# Side-chain swaps in a minibinder against a COQ10 START domain protein

The target, Coenzyme Q-binding protein COQ10 START domain-containing protein: MAHERIEIDLPLAKVYELLSNPVEFPKFLERIDKIERINSQTFEYHTDIGGEEYKWTTNIIDNLRNTRFAWITINGNLNQTGTIRFTPLDNGERTRVEISLDYRTFFGDPEEELASFIEDSPAQLAKDLATFKELAEGGTFKDMSLEPEASDEETEEEVTA

The starting minibinder, 65 residues long: MSERAKQIIENVYKVFELDEEEKKQVRKAWEENGAYIGVDEDDDAINIMFDYDPSTGKLNIYKAQ

Backbone model:
């Protein structure tokens, strides 16, 4: 099981927003190729390990705003669980992120390439969190979604005049 | 209970770090919510959904369609 921690120089609500949407995880999870939303709670992960295709379906099972975000695997050929915990620092101006990721098989022992993938998970997760920190603090993780075009409400004063 | 269903339940225990009383509650919720865990030998026949209700703190377990 990989368990890693990092401190992000962004407000709690912002960090939670960035990390509570699994389809965006491949931006910083180097070893995950793609995540597709199936419905509001269900996602399908895709990756190749040692030339073999791995695909698994997860459900969100814990999602408390600004506090916790967690999922389990319910189907597929790799059994991943994840937990993200958010702690406010400096009166909520900074955020501690703690992520636990666990990769297991559903049946039997993993073959050599998967075993290596599992063994490398703590070091890889630490690198992935550093990537997330750079992207989030640099404003490039969701920069287009942070510039709403809906500033028209501030200028609708012309309509009421 | 199939081996896959056992692993899925174990995932719930792991994510929530449950003690023995809480594990009993998950098992009870599994049985009471009508979730089908399937007793056949084919683990591909089990489709299970989980729904956590933060307003009640209750974990709901269903058979997936």
């Amino acid at each position: 099981m990989a368990h890693e921690r990092i401190e992000i120089d962004l407000p709690l609500a912002k960090v939670y927003e960035l990390l509570s949407n699994p389809v965006e995880f491949p931006k910083f999870l180097e070893r995950i190729d793609k995540i597709e939303r199936i419905n509001s709670q269900t996602f399908e992960y895709h990756t190749d390990i040692g030339g073999e295709e791995y695909k698994w379906t997860t459900n969100i099972i814990d999602n408390l705003r600004n506090t916790r975000f967690a999922w389990i695997t319910i189907n597929g050929n790799l059994n991943q669980t994840g937990t993200i915990r958010f702690t406010p620092l400096d009166n909520g101006e900074r955020t501690r992120v703690e992520i636990s990721l666990d990769y297991r098989t559903f049946f039997g022992d993993p073959e050599e390439e998967l075993a290596s993938f599992i063994e490398d998970s703590p070091a890889q997760l630490a690198k992935d969190l550093a990537t997330f920190k750079e992207l989030a603090e640099g404003g490039t993780f969701k920069d287009m979604s942070l510039e709403p075009e809906a500033s028209d409400e501030e200028t609708e004063e012309e309509v009421t005049a | 209970m199939s081996e896959r269903a056992k692993q899925i339940i174990e995932n719930v225990y792991k994510v929530f770090e449950l003690d023995e009383e809480e594990k009993k509650q998950v098992r009870k919720a599994w049985e009471e919510n009508g979730a089908y865990i399937g007793v056949d030998e084919d683990d591909d026949a089990i489709n299970i959904m989980f729904d956590y209700d933060p307003s009640t703190g209750k974990l709901n377990i269903y058979k997936a369609q």

The site lies mostly on target strands, where nonpolar I61, I72 and I74 sit among polar N79 and T81 and charged D62, D102 and R104. Target loops add M1, G76, F106 and F107. The starting binder meets this surface with helix 1.

All structures and effects on binding described here are computed, and none has been measured. Each round applies swaps to the current lead, the best binder so far.

## Round 1: V15->L

Binder V15, in helix 1, rests against target I61, I72 and T81. With leucine the design ranks lower, so valine stays. The variant cannot be placed reliably on the target; the longer side chain may fit this spot poorly.

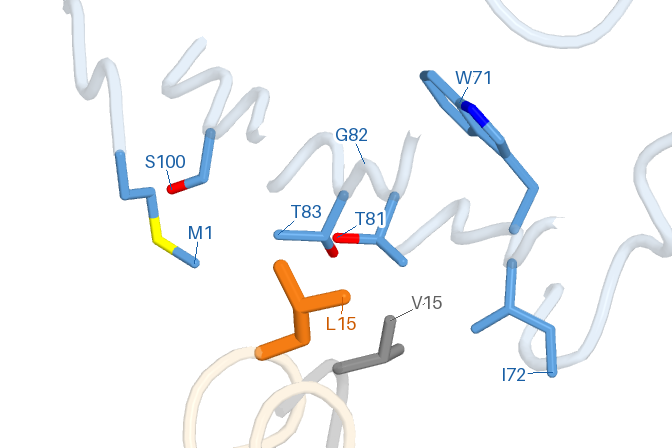
V15->L near target I72, T81 and T83, with the old side chain gray, the new one orange and target residues blue. These views use one predicted model apiece and draw its polar contacts as dashes; the text counts only contacts that most of the models share.

## Round 2: R4->Y, K14->R, K63->N

In binder helix 1, R4 hydrogen-bonds to the target's G76 backbone and lies against F106 and F107. Binder K14 touches target M1 and forms a salt bridge with D102, while binder K63, in strand 3, has no lasting partner.

Predicted affinity rises, and all three swaps are kept. The pose shifts. Y4 retains the arginine's contacts and adds packing and a hydrogen bond with target N75. R14 loses the salt bridge and lies against target R104 despite their like charges. An aromatic ring plausibly suits the target's phenylalanines, but no single swap can be credited.

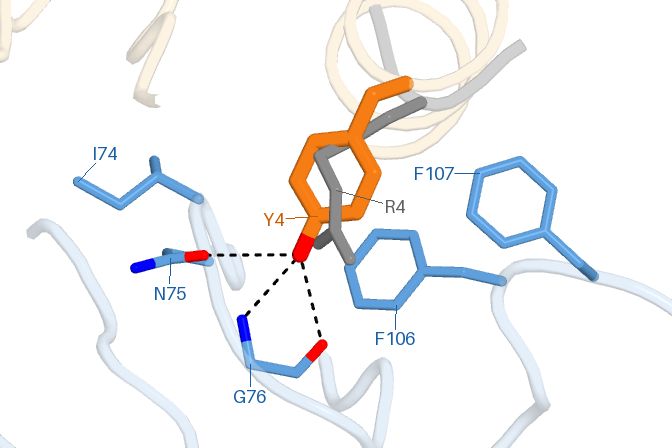
R4->Y beside target N75, G76, F106 and F107.

## Round 3: R14->S, A45->S, M49->R

Binder R14 leans on target R104. In binder strand 2, A45 grazes target I74, and M49 grazes target Q41 and I60. The combination is computed to be unfavorable and is dropped. S14 only brushes target M1, S45 has no stable contact, and R49 hydrogen-bonds to target Q41. Lost packing at position 14 may outweigh that new bond.

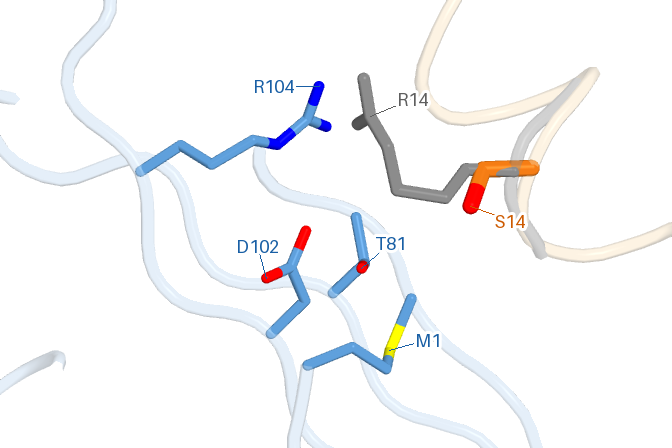
R14->S with target M1, D102 and R104.

## Round 4: F16->E

Binder F16, in helix 1, covers target I61 and D62. Predicted affinity falls sharply with glutamate, and F16 remains. No dependable pose emerges. The swap probably both removes nonpolar cover from I61 and brings a repelling negative charge close to D62.

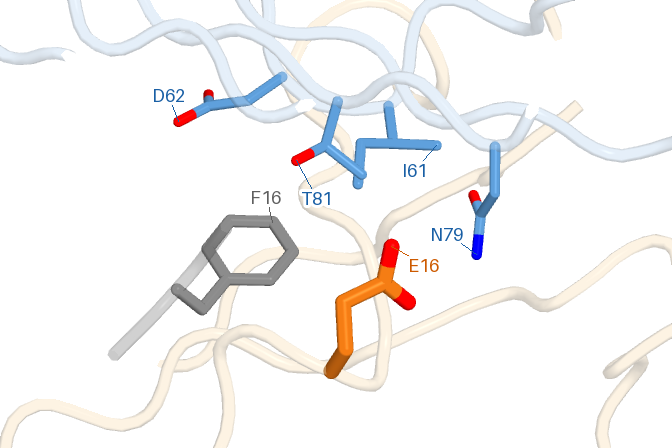
F16->E laid onto the earlier design's pose, near target I61 and D62.

## Round 5: Y4->F, N11->H, A45->L

Binder Y4 contacts target N75, G76, F106 and F107, and binder A45 skims target I74. N11, in binder helix 1, sits against target I72 and T81 and hydrogen-bonds to N79 and the T73 backbone.

The variant ranks far lower and is discarded. Its placement is uncertain, so contacts cannot identify the cause. One possibility is that histidine's ring cannot reproduce the hydrogen bonds of the smaller amide.

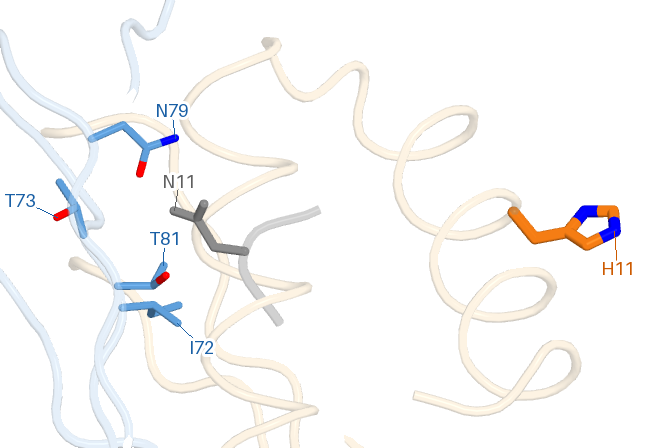
N11->H overlaid on the earlier design's pose, with target I72, T73, N79 and T81.

## Round 6: N11->D, I48->R

Binder N11 bonds to target T73 and N79, while I48, in binder strand 2, lightly touches target I61. By the model, this variant is much less likely to bind, and neither swap is kept. It has no convincing pose. Aspartate's side chain cannot donate a hydrogen bond as asparagine's does, and arginine puts a charge in a nonpolar position; either could be responsible.

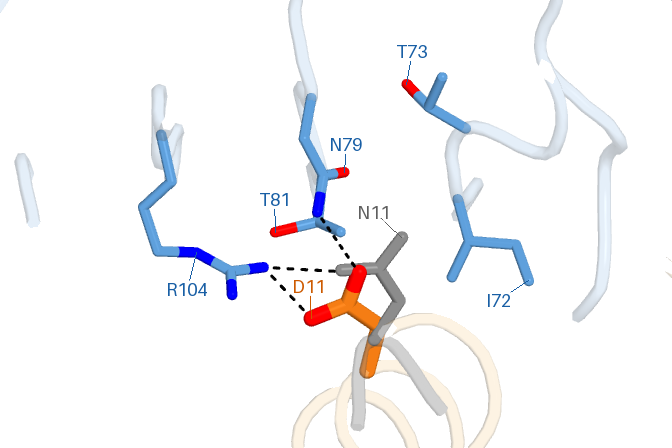
N11->D among target T73, N79, T81 and R104.

## Round 7: I8->F

In helix 1, binder I8 meets target I74. Phenylalanine is computed to be strongly unfavorable, so I8 stays. The model finds no reliable arrangement for the complex. Both residues are hydrophobic, which suggests that the ring's size or shape is the problem.

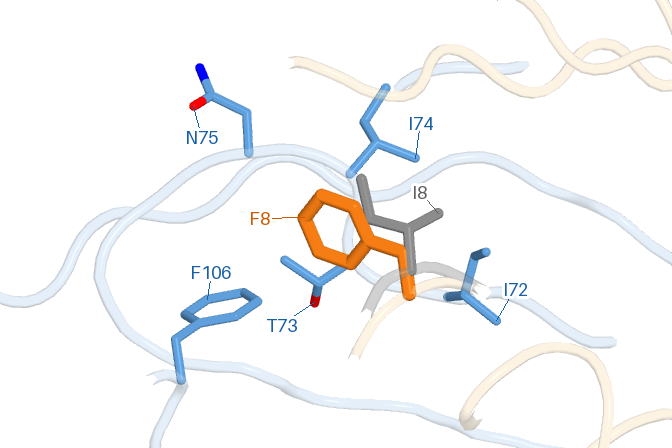
I8->F near target I72, I74 and F106.

## Round 8: R14->Q

Binder R14 lies alongside target R104, one positive charge near another. Neutral glutamine ranks lower, and the current lead stands. Q14 touches target M1 and hydrogen-bonds to T81, and binder N11 gains a bond to target R104. These apparent gains do not explain the result; arginine's long side chain may provide packing worth more than the repulsion costs.

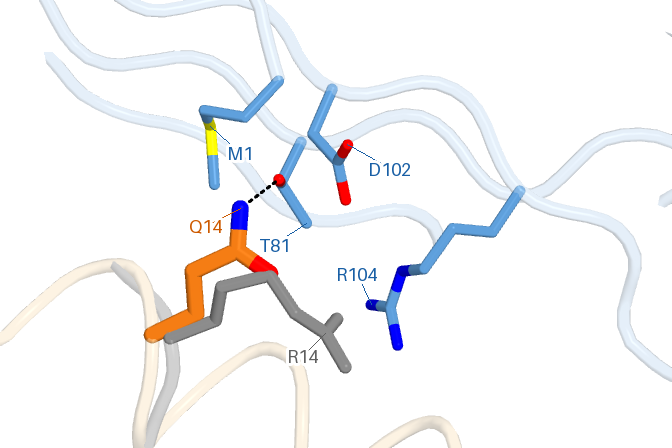
R14->Q with target M1, T81 and R104.

## Round 9: V39->F, I61->V

Neither binder V39, in strand 1, nor binder I61, in strand 3, touches the target consistently. The model rates the variant more likely to bind, and it becomes the current lead. V61 makes a backbone hydrogen bond to target N59 and nestles against I72, while F39 has no regular target partner. The pair may help strand 3 settle onto the site, though their contributions cannot be separated.

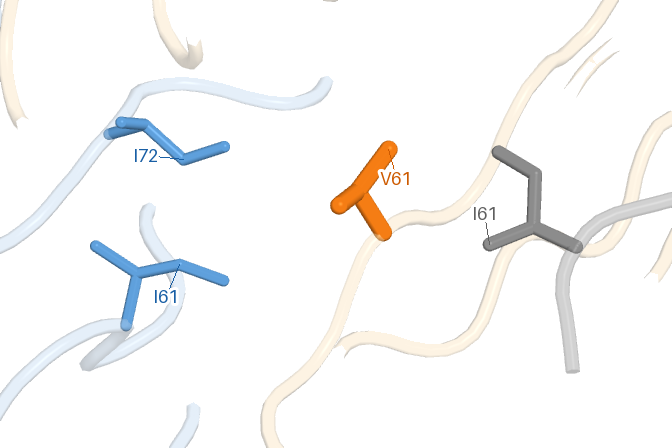
Binder I61->V near target I61 and I72, with the old binder laid onto the new pose.

## Round 10: Q7->E, D42->N, N60->E

Binder Q7, in helix 1, rests on target F106. Binder loop residue D42 brushes target L64, and N60, in binder strand 3, hydrogen-bonds to target N59. Predicted affinity falls, and the swaps are dropped. E7 still reaches F106, but N42 and E60 lose their contacts. The missing N59 bond is a possible cause, as is the added negative charge.

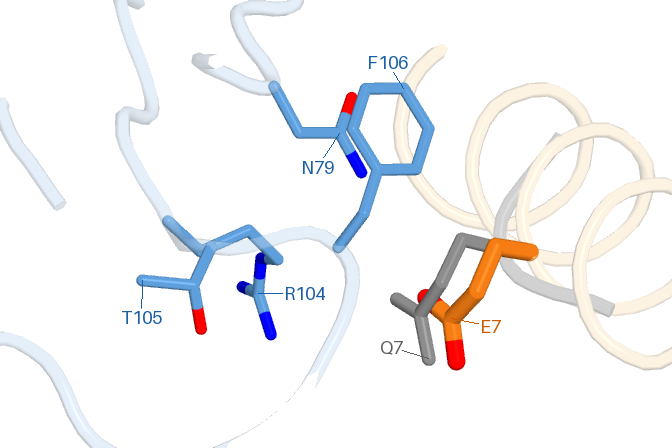
Q7->E beside target N79, R104 and F106.

## Round 11: Y4->M, Q7->M, N60->L

Binder Y4 bonds to the target's G76 backbone and lies on F106 and F107. Binder Q7 also meets F106, and binder N60 bonds to target N59. This set ranks far below the current lead and is not kept. Both methionines preserve the phenylalanine contacts, but the bonds to G76 and N59 disappear. Nonpolar packing alone seems unable to replace them.

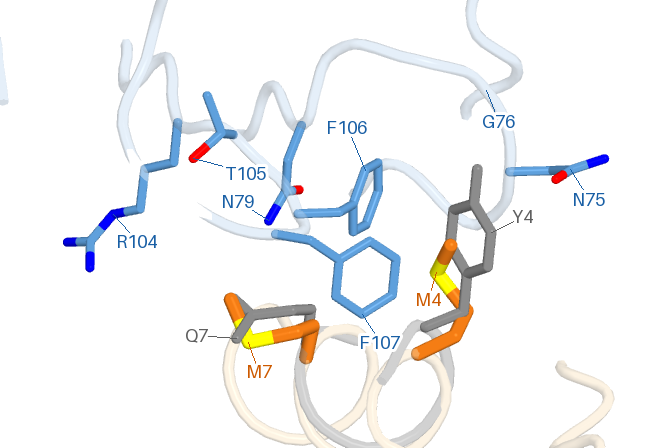
Y4->M and Q7->M with target G76, F106 and F107.

## Round 12: N63->L

Binder N63 hydrogen-bonds through its backbone to target Q41, and also touches target I61 and bonds to that residue's backbone. The swap is computed to be favorable and is carried forward. L63 keeps the Q41 bond, gives up the other, and fits against both target I60 and I61. Broader hydrophobic contact probably more than repays the lost hydrogen bond.

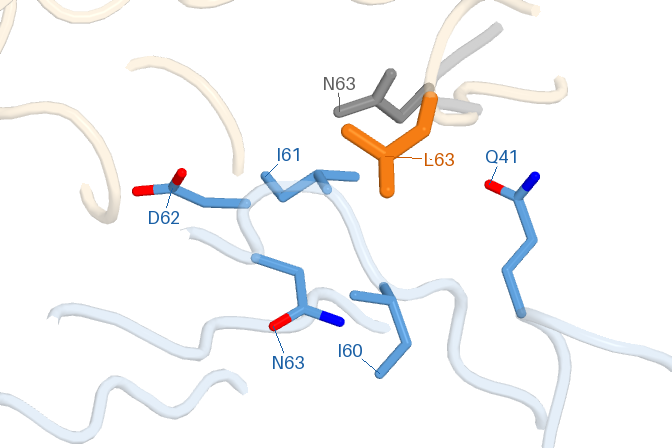
Binder N63->L beside target Q41, I60 and I61.

## Round 13: R14->Y, N60->L, L63->M

Binder R14 touches target M1 and R104, binder N60 bonds to target N59, and binder L63 engages target Q41, I60 and I61. Predicted affinity falls steeply, leaving the current lead in place. There is no trustworthy pose to interpret. Leucine cannot make a side-chain hydrogen bond at position 60, which may contribute, as in round 11.

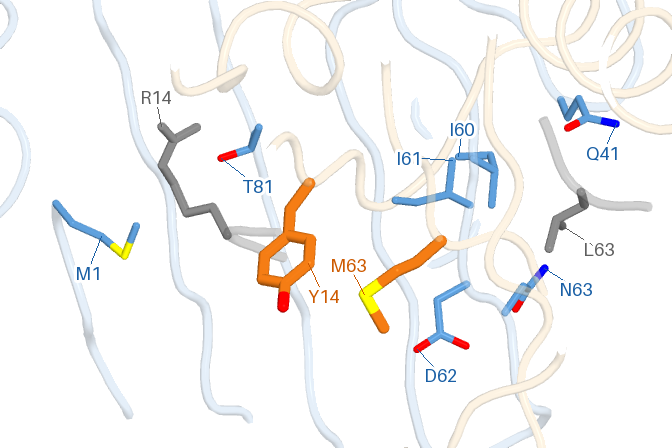
R14->Y and L63->M laid onto the earlier design's pose, with target M1, Q41, I60 and I61.

## Round 14: K23->Q, W30->V, D44->E

Binder K23 and W30, in helix 2, have no persistent target contacts. D44, in binder strand 2, touches target L64 and forms a salt bridge with R68. The variant ranks higher, and all three swaps enter the current lead. E44 keeps the L64 contact without the salt bridge, and Q23 and V30 gain no partners. The contacts do not account for the gain; an effect on the binder's own fold is possible.

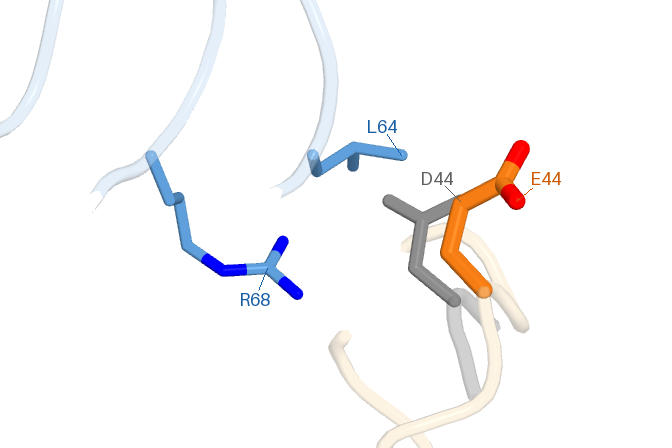
D44->E with target L64 and R68.

## Round 15: V15->L, V30->W, L63->K

Binder V15 now sits among target I61, I72, T81 and T83. Binder V30 is off the interface, and binder L63 meets target Q41, I60 and I61. Together the swaps are computed to be highly unfavorable, and none is retained.

L15 touches target I61 and A70 instead, and K63 holds no stable contact. Binder E44 and N60 also lose target L64 and N59, respectively. Leucine may push the helix out of place, consistent with round 1, though the other swaps could add to the loss.

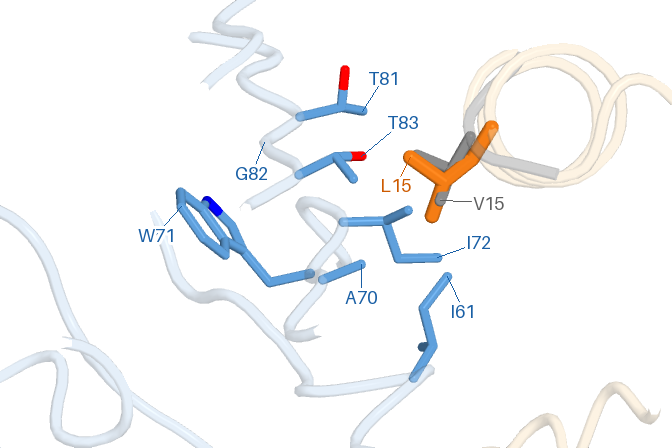
V15->L among target I61, A70, I72, T81 and T83.

## Round 16: Y4->E, I8->L, L63->K

Binder Y4 engages target N75, G76, F106 and F107, binder I8 meets target I74, and binder L63 covers target I60 and I61. Binding is far less likely by the model, so the current lead stays.

E4 merely grazes target F107, while L8 still reaches I74. K63 keeps the backbone bond to target Q41 but lies along target I61, D62 and N63, leaving I60. Binder A45 gains a backbone bond to target R68, and binder I48 loses target I61. Reduced nonpolar packing at positions 4 and 63 is a plausible explanation.

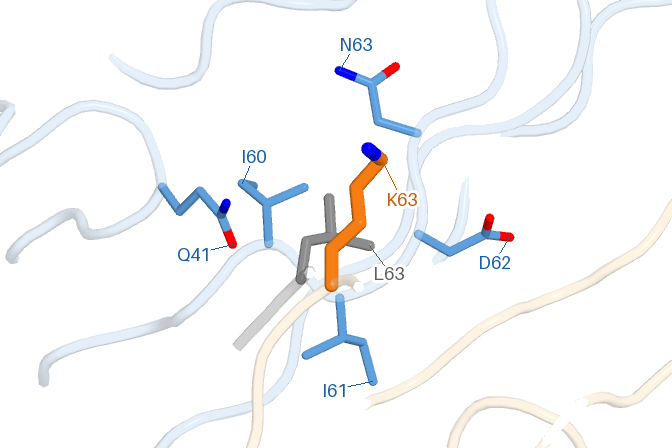
L63->K near target Q41, I60, I61, D62 and N63.

## Round 17: D42->N, A45->E, Y62->R

Binder D42 and A45 have no regular target partners at this point, and Y62, in binder strand 3, skims target Q41, N59 and I60. Predicted affinity is essentially unchanged, and the swaps are not adopted. N42 remains unengaged, E45 brushes target R68, and R62 keeps the tyrosine's faint contacts. Binder L63 gains a backbone-to-backbone bond with target I60. The swapped positions seem too peripheral for these changes to matter much.

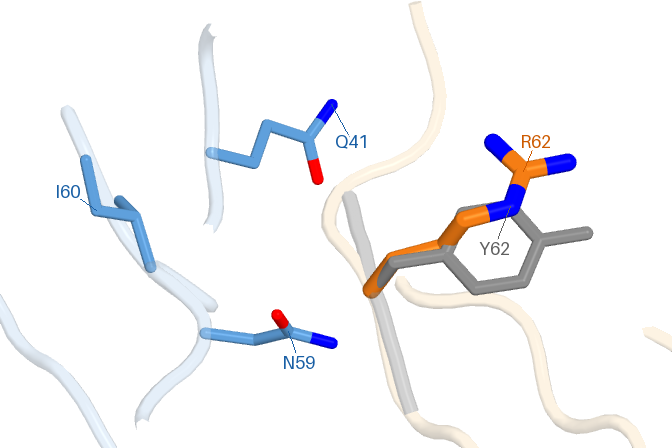
Y62->R beside target Q41, N59 and I60.

## The resulting design

The best design overall comes from round 14: MSEYAKQIIENVYRVFELDEEEQKQVRKAVEENGAYIGFDEDDEAINIMFDYDPSTGKLNVYLAQ

Relative to the start, it carries R4->Y, K14->R, K23->Q, W30->V, V39->F, D44->E, I61->V and K63->L. It ranks far higher than the starting binder, and its interface is predicted with confidence.

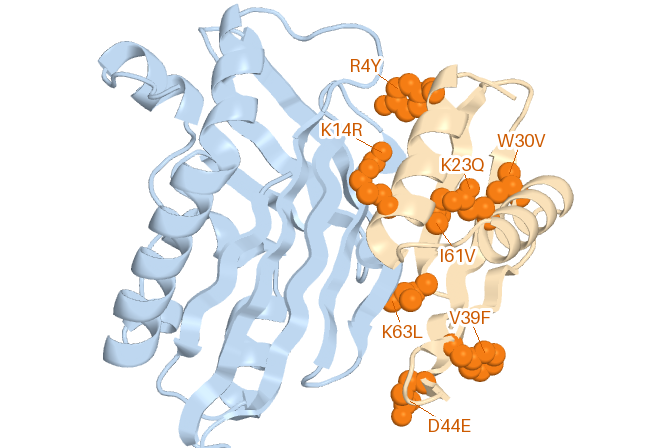
The final complex, with the target pale blue, the binder pale orange and side chains that differ from the start as orange spheres.

## What this target wants from a binder

Along binder helix 1, the predictions favor closely fitted nonpolar residues: I8 on target I74, V15 among target I61, I72, T81 and T83, and F16 over target I61 and D62. At binder position 14, arginine is preferred to glutamine despite nearby target R104. Combined swaps also point, less directly, to tyrosine at 4 for target G76, F106 and F107, and to asparagine at 11 for hydrogen bonds with target T73 and N79.

Binder strand 3 supplies a second contact area. N60 and the V61 backbone bond to target N59, and hydrophobic L63, the only gain isolated by a single swap, covers target I60 and I61. Elsewhere, binder D40 forms a salt bridge with target R68, and binder E44 and I48 touch target L64 and I61, respectively.

The predictions argue against extra bulk at binder positions 8 and 15 and against negative charge at 16. With less certainty, they disfavor acidic residues at 4 and 11, lysine at 63, and giving up the hydrogen-bonding amide at 60.